# Shaping a Minibinder Against a Four-Helix Bundle

The target was a four-helix bundle protein from Bacteroidota.

Target sequence: MATIKQFEDLEIWKLARILCQDIFKIGNSSDLKTDYKLYNQINVSSGSIMDNIAEGFERNGNREFIQFLSIAKASCGETRSQLYRILDRKYITSETFETLKTATLVLSKKISAFINYLSKSDMKGSKYKSRQP

The site combined the target's N-terminal segment, a region around Phe57 and Phe65, and a helical stretch from Val106 to Lys124. An 89-residue minibinder faced it mainly with its second and third helices.

Starting binder sequence: EDDDDDDFYLDEETLERFVELAREYIRNSDDPEDRDFYAIILEIMKFRGGRQGGVITEDDINFLADIMRENGFDPDVFLAIVEEARREQ

Modelled complex:
């Protein structure tokens, strides 16, 4: 499909979903799952990335999308900070940490690019309402 | 009738061709920053097309070229891909 018509089409949402799956996986393969407070914190912050992208898209407003994408970007930073705590407590290897850290950085960069575009965009031409053929 | 389709620079079929060509460019680029940046531009084009019923205007193309310049990227490759997609329709 050549266009993005639903939030599932957005690469930033797909990347956030993969990140959430990876967080679930490290919880199941280490003692992180028994560190209930830290595990809950990272599930909340990583899930927030995914959900705020979706909510912003569904509101169909340029300003609203920027607001929710800004929250998603902040949640990327939160998740990255928590990954350092997970590394320091020896729940994951350095290799797994670098992979997940890179995923949060890539996602944050892509979200920032969308925010920048929407902030500068002439979205007056976009069709929030149905166009008549 | 003021039909937006008459003002488009890429229609849905041509935009699909642009996406294919841009993906090929990204796959073949040796510069990770170039690949990352073009992946972002590609996503924005697809997003804009989705908001506009599958079409991209000349103003959209010019706006993205300006964003590329602001970020230190020469838009010539981007514009060449746009023109190649248009030629192939």
């Amino acid at each position: 499909m050549a266009t993005i018509k639903q939030f599932e089409d957005l690469e930033i949402w797909k990347l956030a979903r993969i990140l959430c799956q990876d967080i679930f996986k490290i919880g199941n393969s280490s003692d992180l799952k028994t560190d209930y407070k830290l595990y809950n914190q990272i599930n909340v912050s990583s899930g927030s990335i995914m959900d705020n992208i979706a909510e912003g898209f569904e509101r169909n407003g340029n300003r609203e999308f920027i607001q929710f994408l800004s929250i998603a970007k902040a949640s990327c930073g939160e998740t990255r900070s928590q990954l350092y705590r997970i590394l320091d407590r020896k729940y994951i290897t350095s290799e797994t940490f670098e992979t997940l850290k890179t995923a949060t950085l890539v996602l944050s960069k892509k979200i920032s690019a969308f925010i920048n575009y929407l902030s500068k965009s002439d979205m007056k031409g976009s069709k929030y309402k149905s166009r008549q053929p | 009738e003021d039909d937006d389709d008459d003002d488009f620079y890429l229609d849905e079929e041509t935009l699909e061709r642009f996406v294919e060509l841009a993906r090929e460019y990204i796959r073949n680029s040796d510069d990770p920053e170039d690949r990352d940046f073009y992946a972002i531009i590609l996503e924005i084009m697809k997003f804009r097309g989705g908001r506009q019923g599958g079409v991209i205007t000349e103003d959209d193309i010019n706006f993205l070229a300006d964003i590329m310049r602001e970020n230190g990227f020469d838009p010539d490759v981007f514009l060449a891909i746009v023109e190649e997609a248009r030629r192939e329709q």

All structures and binding effects described here, however plausible, were computed rather than measured. Each trial mutated the binder and was compared with the baseline, the best design up to that point.

## Trial 1

Glu1Ala/Ile44Lys/Phe47Gln was predicted to destabilize the complex severely, and no reliable binding pose emerged. In the binder's second helix, Ile44 had rested on target Tyr117, and Phe47 on target Phe57, Phe65, Phe114 and Leu118. Putting polar side chains against this hydrophobic surface was the likely problem, since binder Glu1 had made no lasting contact. The starting design remained the baseline.

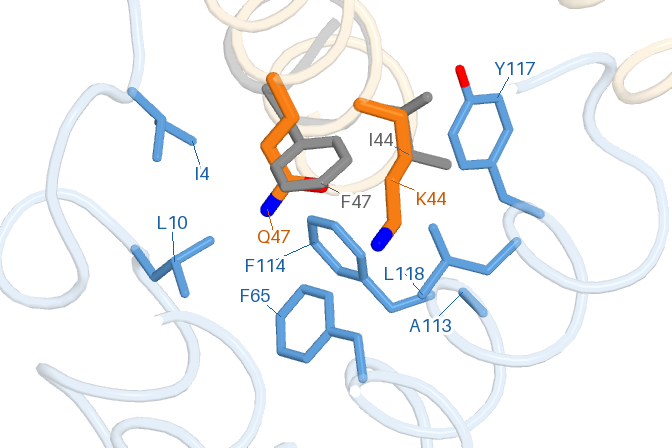
Phe47Gln and Ile44Lys, overlaid on the earlier pose near target Phe65, Phe114 and Tyr117, with old side chains gray, new ones orange and target residues blue. The close-ups each come from a single predicted structure, whose polar contacts are dashed; a bond that most other predictions lack is treated as absent in the text.

## Trial 2

Phe63Ile made the modelled interaction much stronger. In the third helix, isoleucine kept the ring's contacts with target Tyr117, Lys120 and Ser121 and added Lys124. Elsewhere, binder Ile40 and Ile44 reached target Phe114, and binder Glu43 gained a hydrogen bond to the backbone of target Ile12. The smaller, branched side chain may have let the helices seat better. This variant became the baseline.

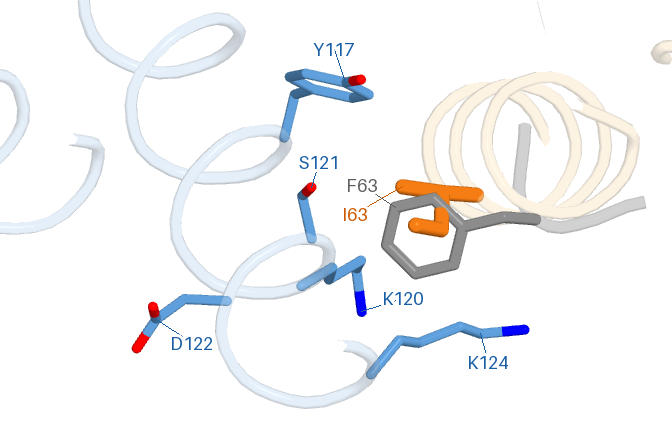
Phe63Ile beside target Tyr117, Lys120, Ser121 and Lys124.

## Trial 3

With Ile44Pro/Ile67Leu, computed binding went down sharply. Both positions kept their partners, but binder Ile40 lost target Phe114, and hydrogen bonds from binder Glu43 to target Ile12 and from binder Arg48 to target Tyr117 disappeared. Proline lacks the amide hydrogen that a helix relies on, so it may have distorted the second helix, though the leucine could also have contributed. Neither mutation was kept.

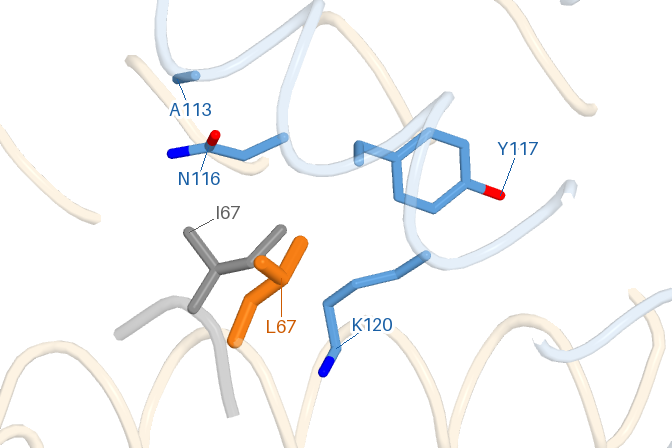
Ile67Leu beside target Asn116, Tyr117 and Lys120.

## Trial 4

Predicted binding was far weaker for Glu43Ala/Gly54Met, which was discarded. Binder Glu43 had lain against target Leu10, Glu11 and Phe114 while hydrogen bonding to the backbone of Glu11 and Ile12. Alanine only grazed the target, and the loop methionine found no stable partner. Losing the carboxylate, a good acceptor for backbone amides, was a plausible cause, although replacing a flexible glycine could have mattered too.

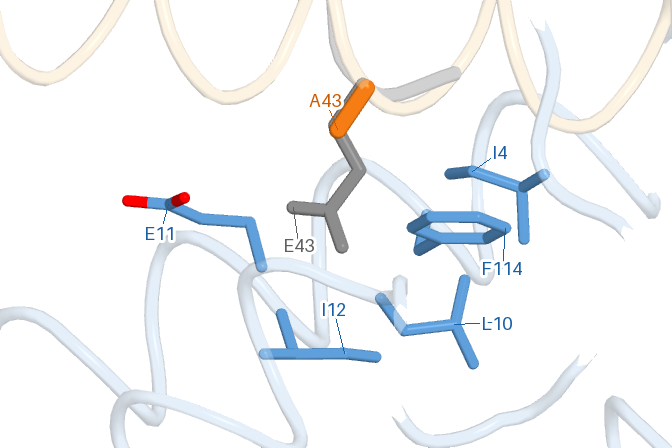
Glu43Ala near target Leu10, Glu11, Ile12 and Phe114.

## Trial 5

Leu15Gly/Arg51Gln/Ile63Met weakened the modelled interaction. Binder Gln51 hydrogen bonded to target Asn62, replacing the arginine's contacts with Asn60 and the Phe57 backbone, while binder Met63 no longer reached target Lys124. Glycine may also have loosened the binder's first helix, whose Glu16 and Val19 left target Ala2. No single cause could be separated out, and the baseline stood.

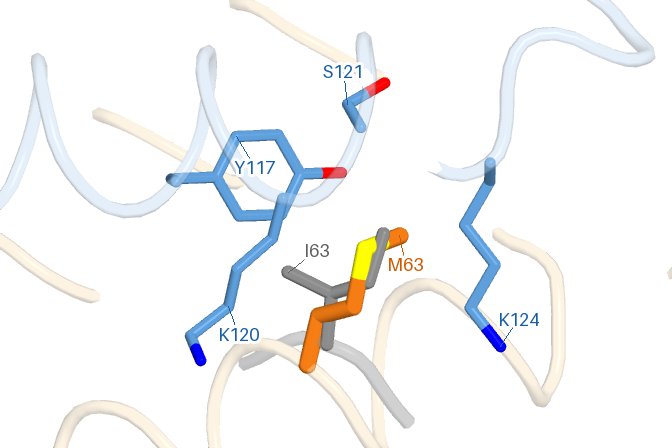
Ile63Met beside target Tyr117, Lys120, Ser121 and Lys124.

## Trial 6

Glu16Tyr/Leu64Ala was predicted to be harmless, with no clear gain. In the first helix, tyrosine lay against target Ala2 just as glutamate had. In the third, alanine only brushed target Tyr117, where leucine had packed. Both positions therefore seemed tolerant, unless opposing effects cancelled. The pair was not carried forward.

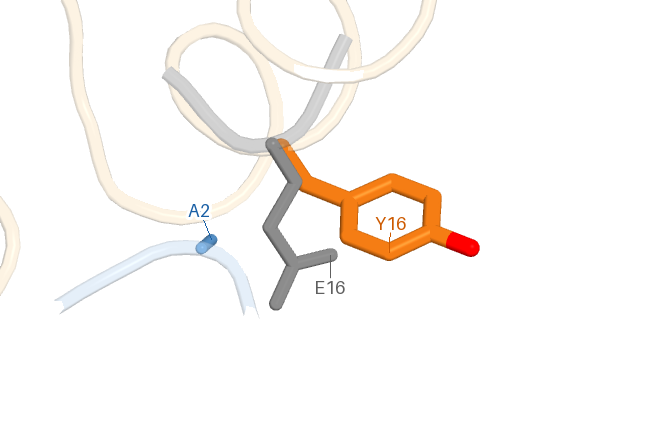
Glu16Tyr next to target Ala2.

## Trial 7

Computed binding fell steeply with Arg23Tyr/Gly50Ile. Binder Gly50, in the second helix, had sat close to target Thr3, Ile4 and Lys5. Isoleucine packed against Ile4, but binder Glu16 and Val19 lost target Ala2, and binder Lys46 lost target Thr3. The added bulk probably crowded the target's N-terminal segment, although Tyr23 also gave up the arginine's faint contact with target Met1. Both mutations were dropped.

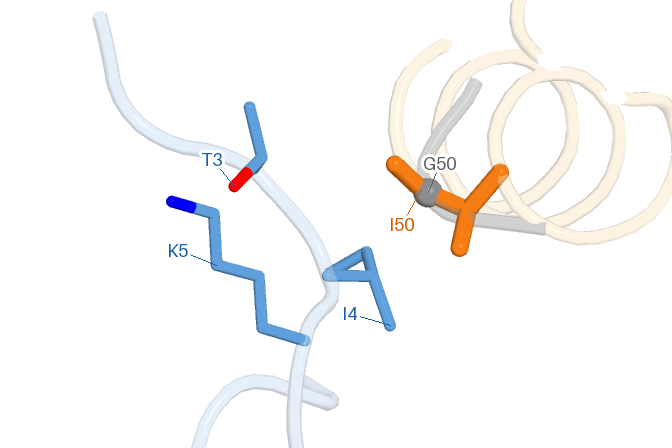
Gly50Ile beside target Thr3, Ile4 and Lys5.

## Trial 8

Lys46Arg/Ile67Val was predicted to stabilize the complex, and it became the baseline. Like the lysine, binder Arg46 ran along target Ala2, Thr3 and Ile4 and hydrogen bonded to the backbone of Met1 and Ile4. Binder Val67 kept target Asn116, Tyr117 and Lys120. Apart from new packing between binder Asp36 and target Lys110, the contacts offered little explanation, and neither mutation could be credited alone.

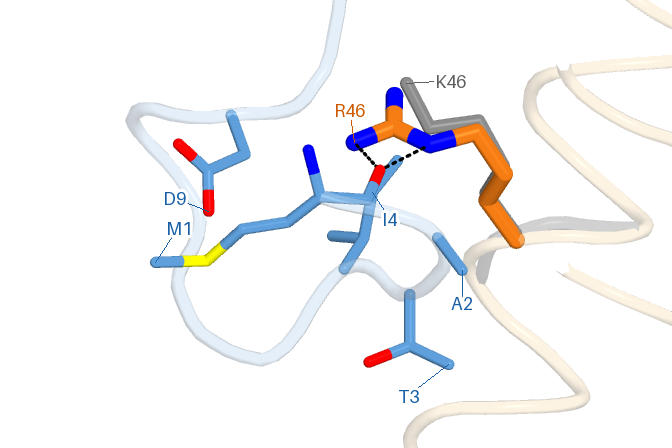
Lys46Arg alongside target Met1, Ala2, Thr3 and Ile4.

## Trial 9

Glu43Ile was predicted to be very harmful. Isoleucine packed against target Ile4, Leu10 and Glu11, but lost Phe114 and could not hydrogen bond to the backbone of Glu11 and Ile12. Because this mutation came alone, it gave direct evidence for the glutamate's importance. Hydrophobic contact apparently could not compensate for leaving those backbone groups without a partner. Glu43 was retained.

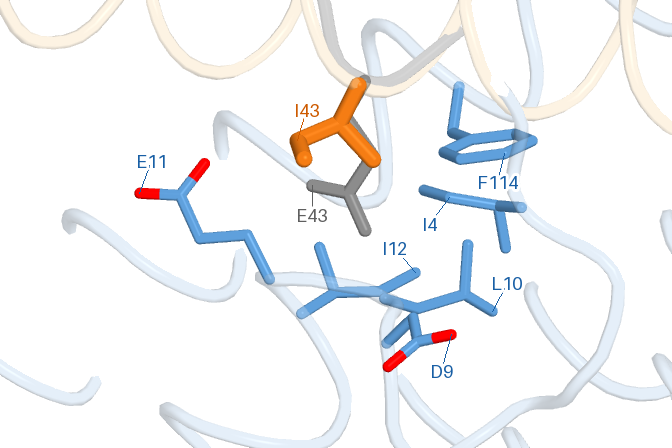
Glu43Ile among target Ile4, Leu10, Glu11, Ile12 and Phe114.

## Trial 10

The modelled interaction became far weaker with Glu43Arg/Asn71Asp, and the binder could not be placed with confidence. Binder Asn71 had made only a glancing contact with target Asn116, so position 43 was the likelier cause. Arginine donates hydrogen bonds and would be a poor substitute for a carboxylate facing backbone amides. The baseline was unchanged.

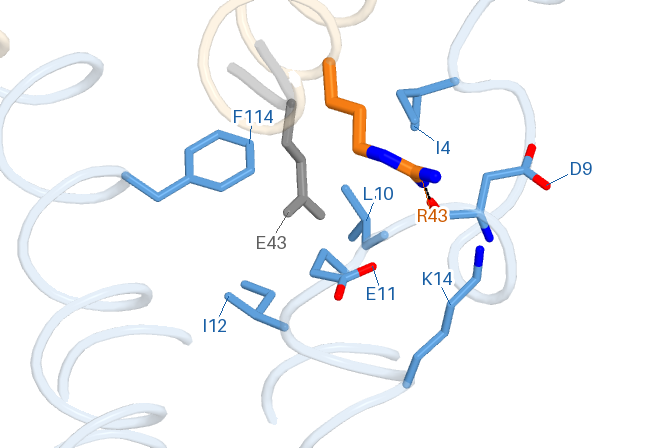
Glu43Arg near target Leu10, Glu11, Ile12 and Lys14.

## Trial 11

Arg46Asp lowered computed binding greatly and was rejected. Aspartate still touched target Ala2, Thr3 and Ile4 and formed hydrogen bonds with Thr3. However, the bond to the Met1 backbone and the backbone pairing with Ile4 were lost, and binder Glu16 and Val19 left target Ala2. A long, positive side chain seemed better suited to holding this segment, perhaps partly because target Asp9 lay nearby.

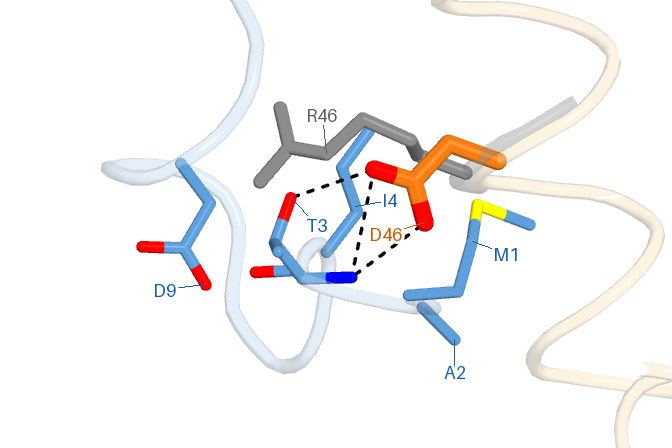
Arg46Asp near target Met1, Thr3, Ile4 and Asp9.

## Trial 12

For Val19Ile/Arg51Glu/Asp60Leu, predicted binding was much weaker. Binder Arg51 had hydrogen bonded to target Asn60 and the Phe57 backbone, whereas glutamate, unable to donate to backbone carbonyls, made no persistent contact. Binder Leu60 traded a hydrogen bond with target Tyr117 for packing on Tyr117 and Tyr128, and binder Ile19 lost target Ala2. Any of these losses could have contributed, and none of the mutations was kept.

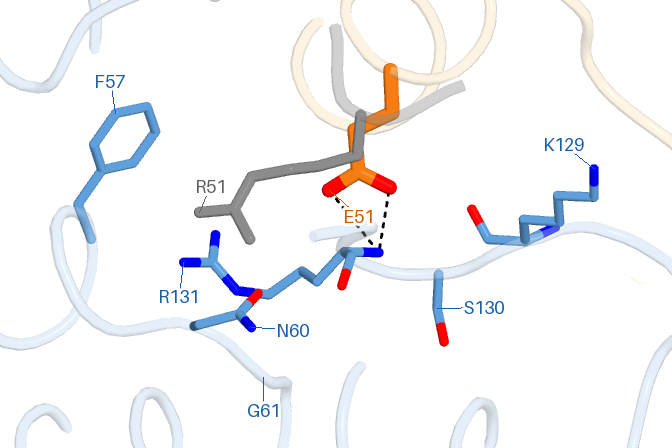
Arg51Glu near target Phe57, Asn60 and Gly61.

## Trial 13

Glu70Arg was predicted to destabilize the complex. In the third helix, the glutamate had formed a salt bridge with target Lys120 and a hydrogen bond with target Asn116. Arginine lost both and placed a positive charge beside the lysine, while binder Val67 also lost contact with Lys120. The result pointed to a preference for negative charge here, and the baseline stayed.

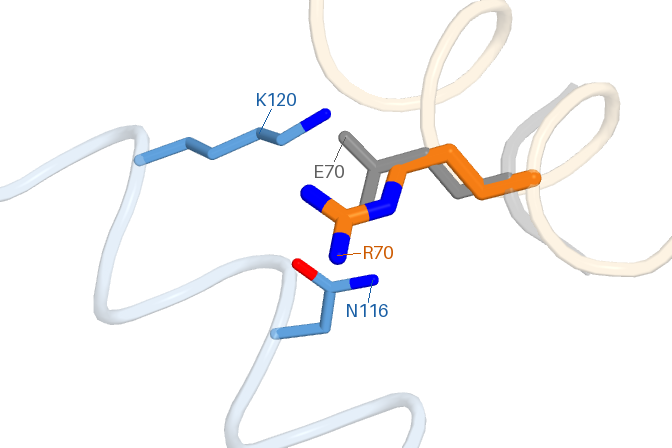
Glu70Arg facing target Asn116 and Lys120.

## Trial 14

Computed binding went up with Asp5Glu/Asp36Asn/Glu70Asp, and all three mutations entered the baseline. Binder Asn36, in the second helix, preserved the packing and backbone hydrogen bond with target Lys110 and added contact with Val106. Binder Asp70 maintained the interactions with target Asn116 and Lys120, while binder Glu5 remained off the interface. The extra packing may have helped, but its contribution was not isolated.

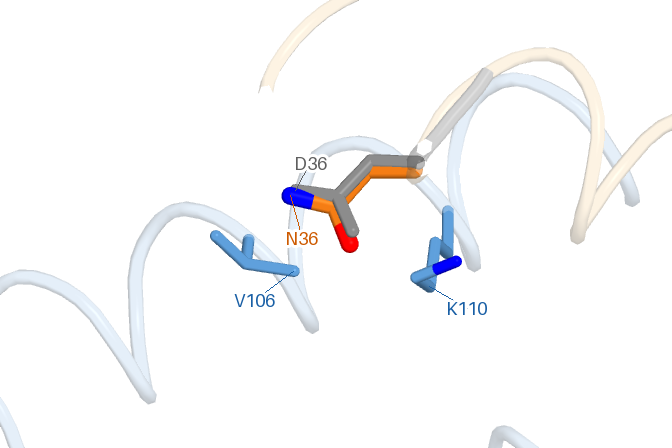
Asp36Asn beside target Val106 and Lys110.

## Trial 15

Ile40Asp/Phe47Leu/Leu64Asn was predicted to be highly harmful and was set aside. Binder Leu47 still touched target Phe57 and Phe114 but fell short of Phe65 and Leu118, probably underfilling the hydrophobic patch. Binder Asp40 formed a salt bridge with target Lys110, while binder Asn36 lost its hold on that lysine. Binder Asn64 hydrogen bonded to target Tyr117. The new polar contacts evidently did not offset the losses.

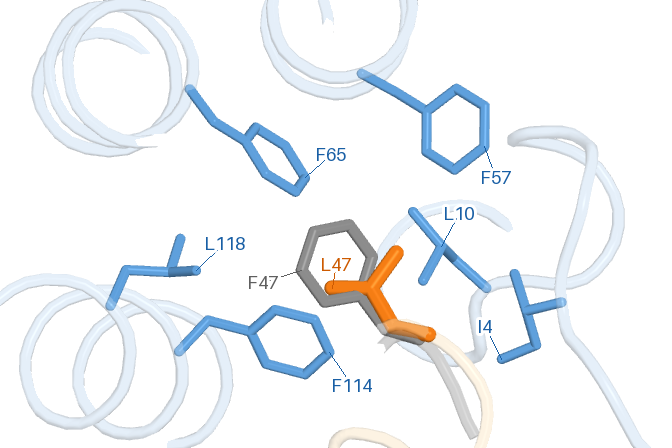
Phe47Leu among target Phe57, Phe65, Phe114 and Leu118.

## Trial 16

Under Glu43Leu/Ile63Asn, the modelled interaction got much weaker. Leucine kept the glutamate's packing partners and added target Ile12, but lacked its hydrogen bonds to the target backbone, as every earlier replacement with a reliable pose had. Binder Asn63 gained a hydrogen bond to target Lys124 and lost contact with Ser121. Both mutations may have carried a cost, and neither was adopted.

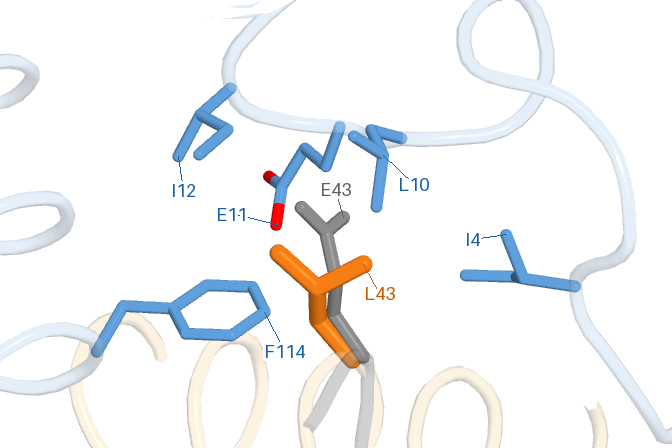
Glu43Leu among target Ile4, Leu10, Glu11, Ile12 and Phe114.

## Trial 17

Phe8Glu/Glu33Asp/Ile41Val left predicted binding essentially unchanged. The shorter binder Asp33 lost the salt bridge with target Lys109, while binder positions 8 and 41 had no steady target contact before or after. That salt bridge therefore appeared dispensable, at least in this combination. The baseline was retained.

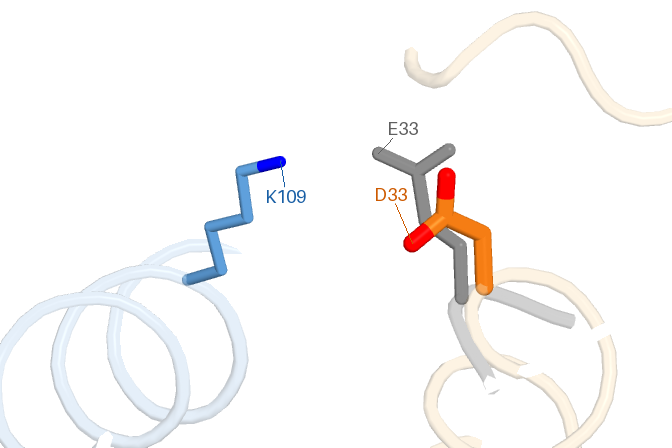
Glu33Asp near target Lys109.

## What the target wants from a binder

The best design came from trial 14 and carried Asp5Glu/Asp36Asn/Lys46Arg/Phe63Ile/Ile67Val/Glu70Asp. Its predicted binding was far stronger than that of the starting design, and its interface was modelled with confidence.

Final binder sequence: EDDDEDDFYLDEETLERFVELAREYIRNSDDPEDRNFYAIILEIMRFRGGRQGGVITEDDINILADVMRDNGFDPDVFLAIVEEARREQ

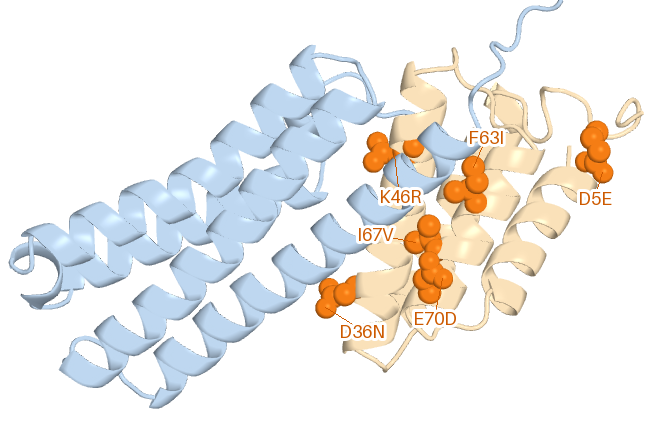
The final complex, with the target pale blue, the binder pale orange and side chains that differ from the start shown as orange spheres.

The predictions favored glutamate at binder position 43, accepting hydrogen bonds from the backbone of target Glu11 and Ile12. They also favored a long, positive side chain at 46 along the target's N-terminus, isoleucine over phenylalanine at 63, and an acid at 70 facing target Lys120. Single mutations supported each of these preferences.

Combined mutations suggested, less directly, keeping binder Phe47 in the target's aromatic patch, hydrophobic side chains at 40, 44 and 67, room at Gly50, and Arg51 beside target Phe57 and Asn60. Binder positions 16, 33 and 64 appeared more forgiving.

The predictions argued against reversing the charge at binder positions 46 or 70 and against trading Glu43 for hydrophobic packing. They also cautioned against proline in the second helix, bulk at position 50, and polar groups at 44 and 47, where the target presented a largely hydrophobic surface.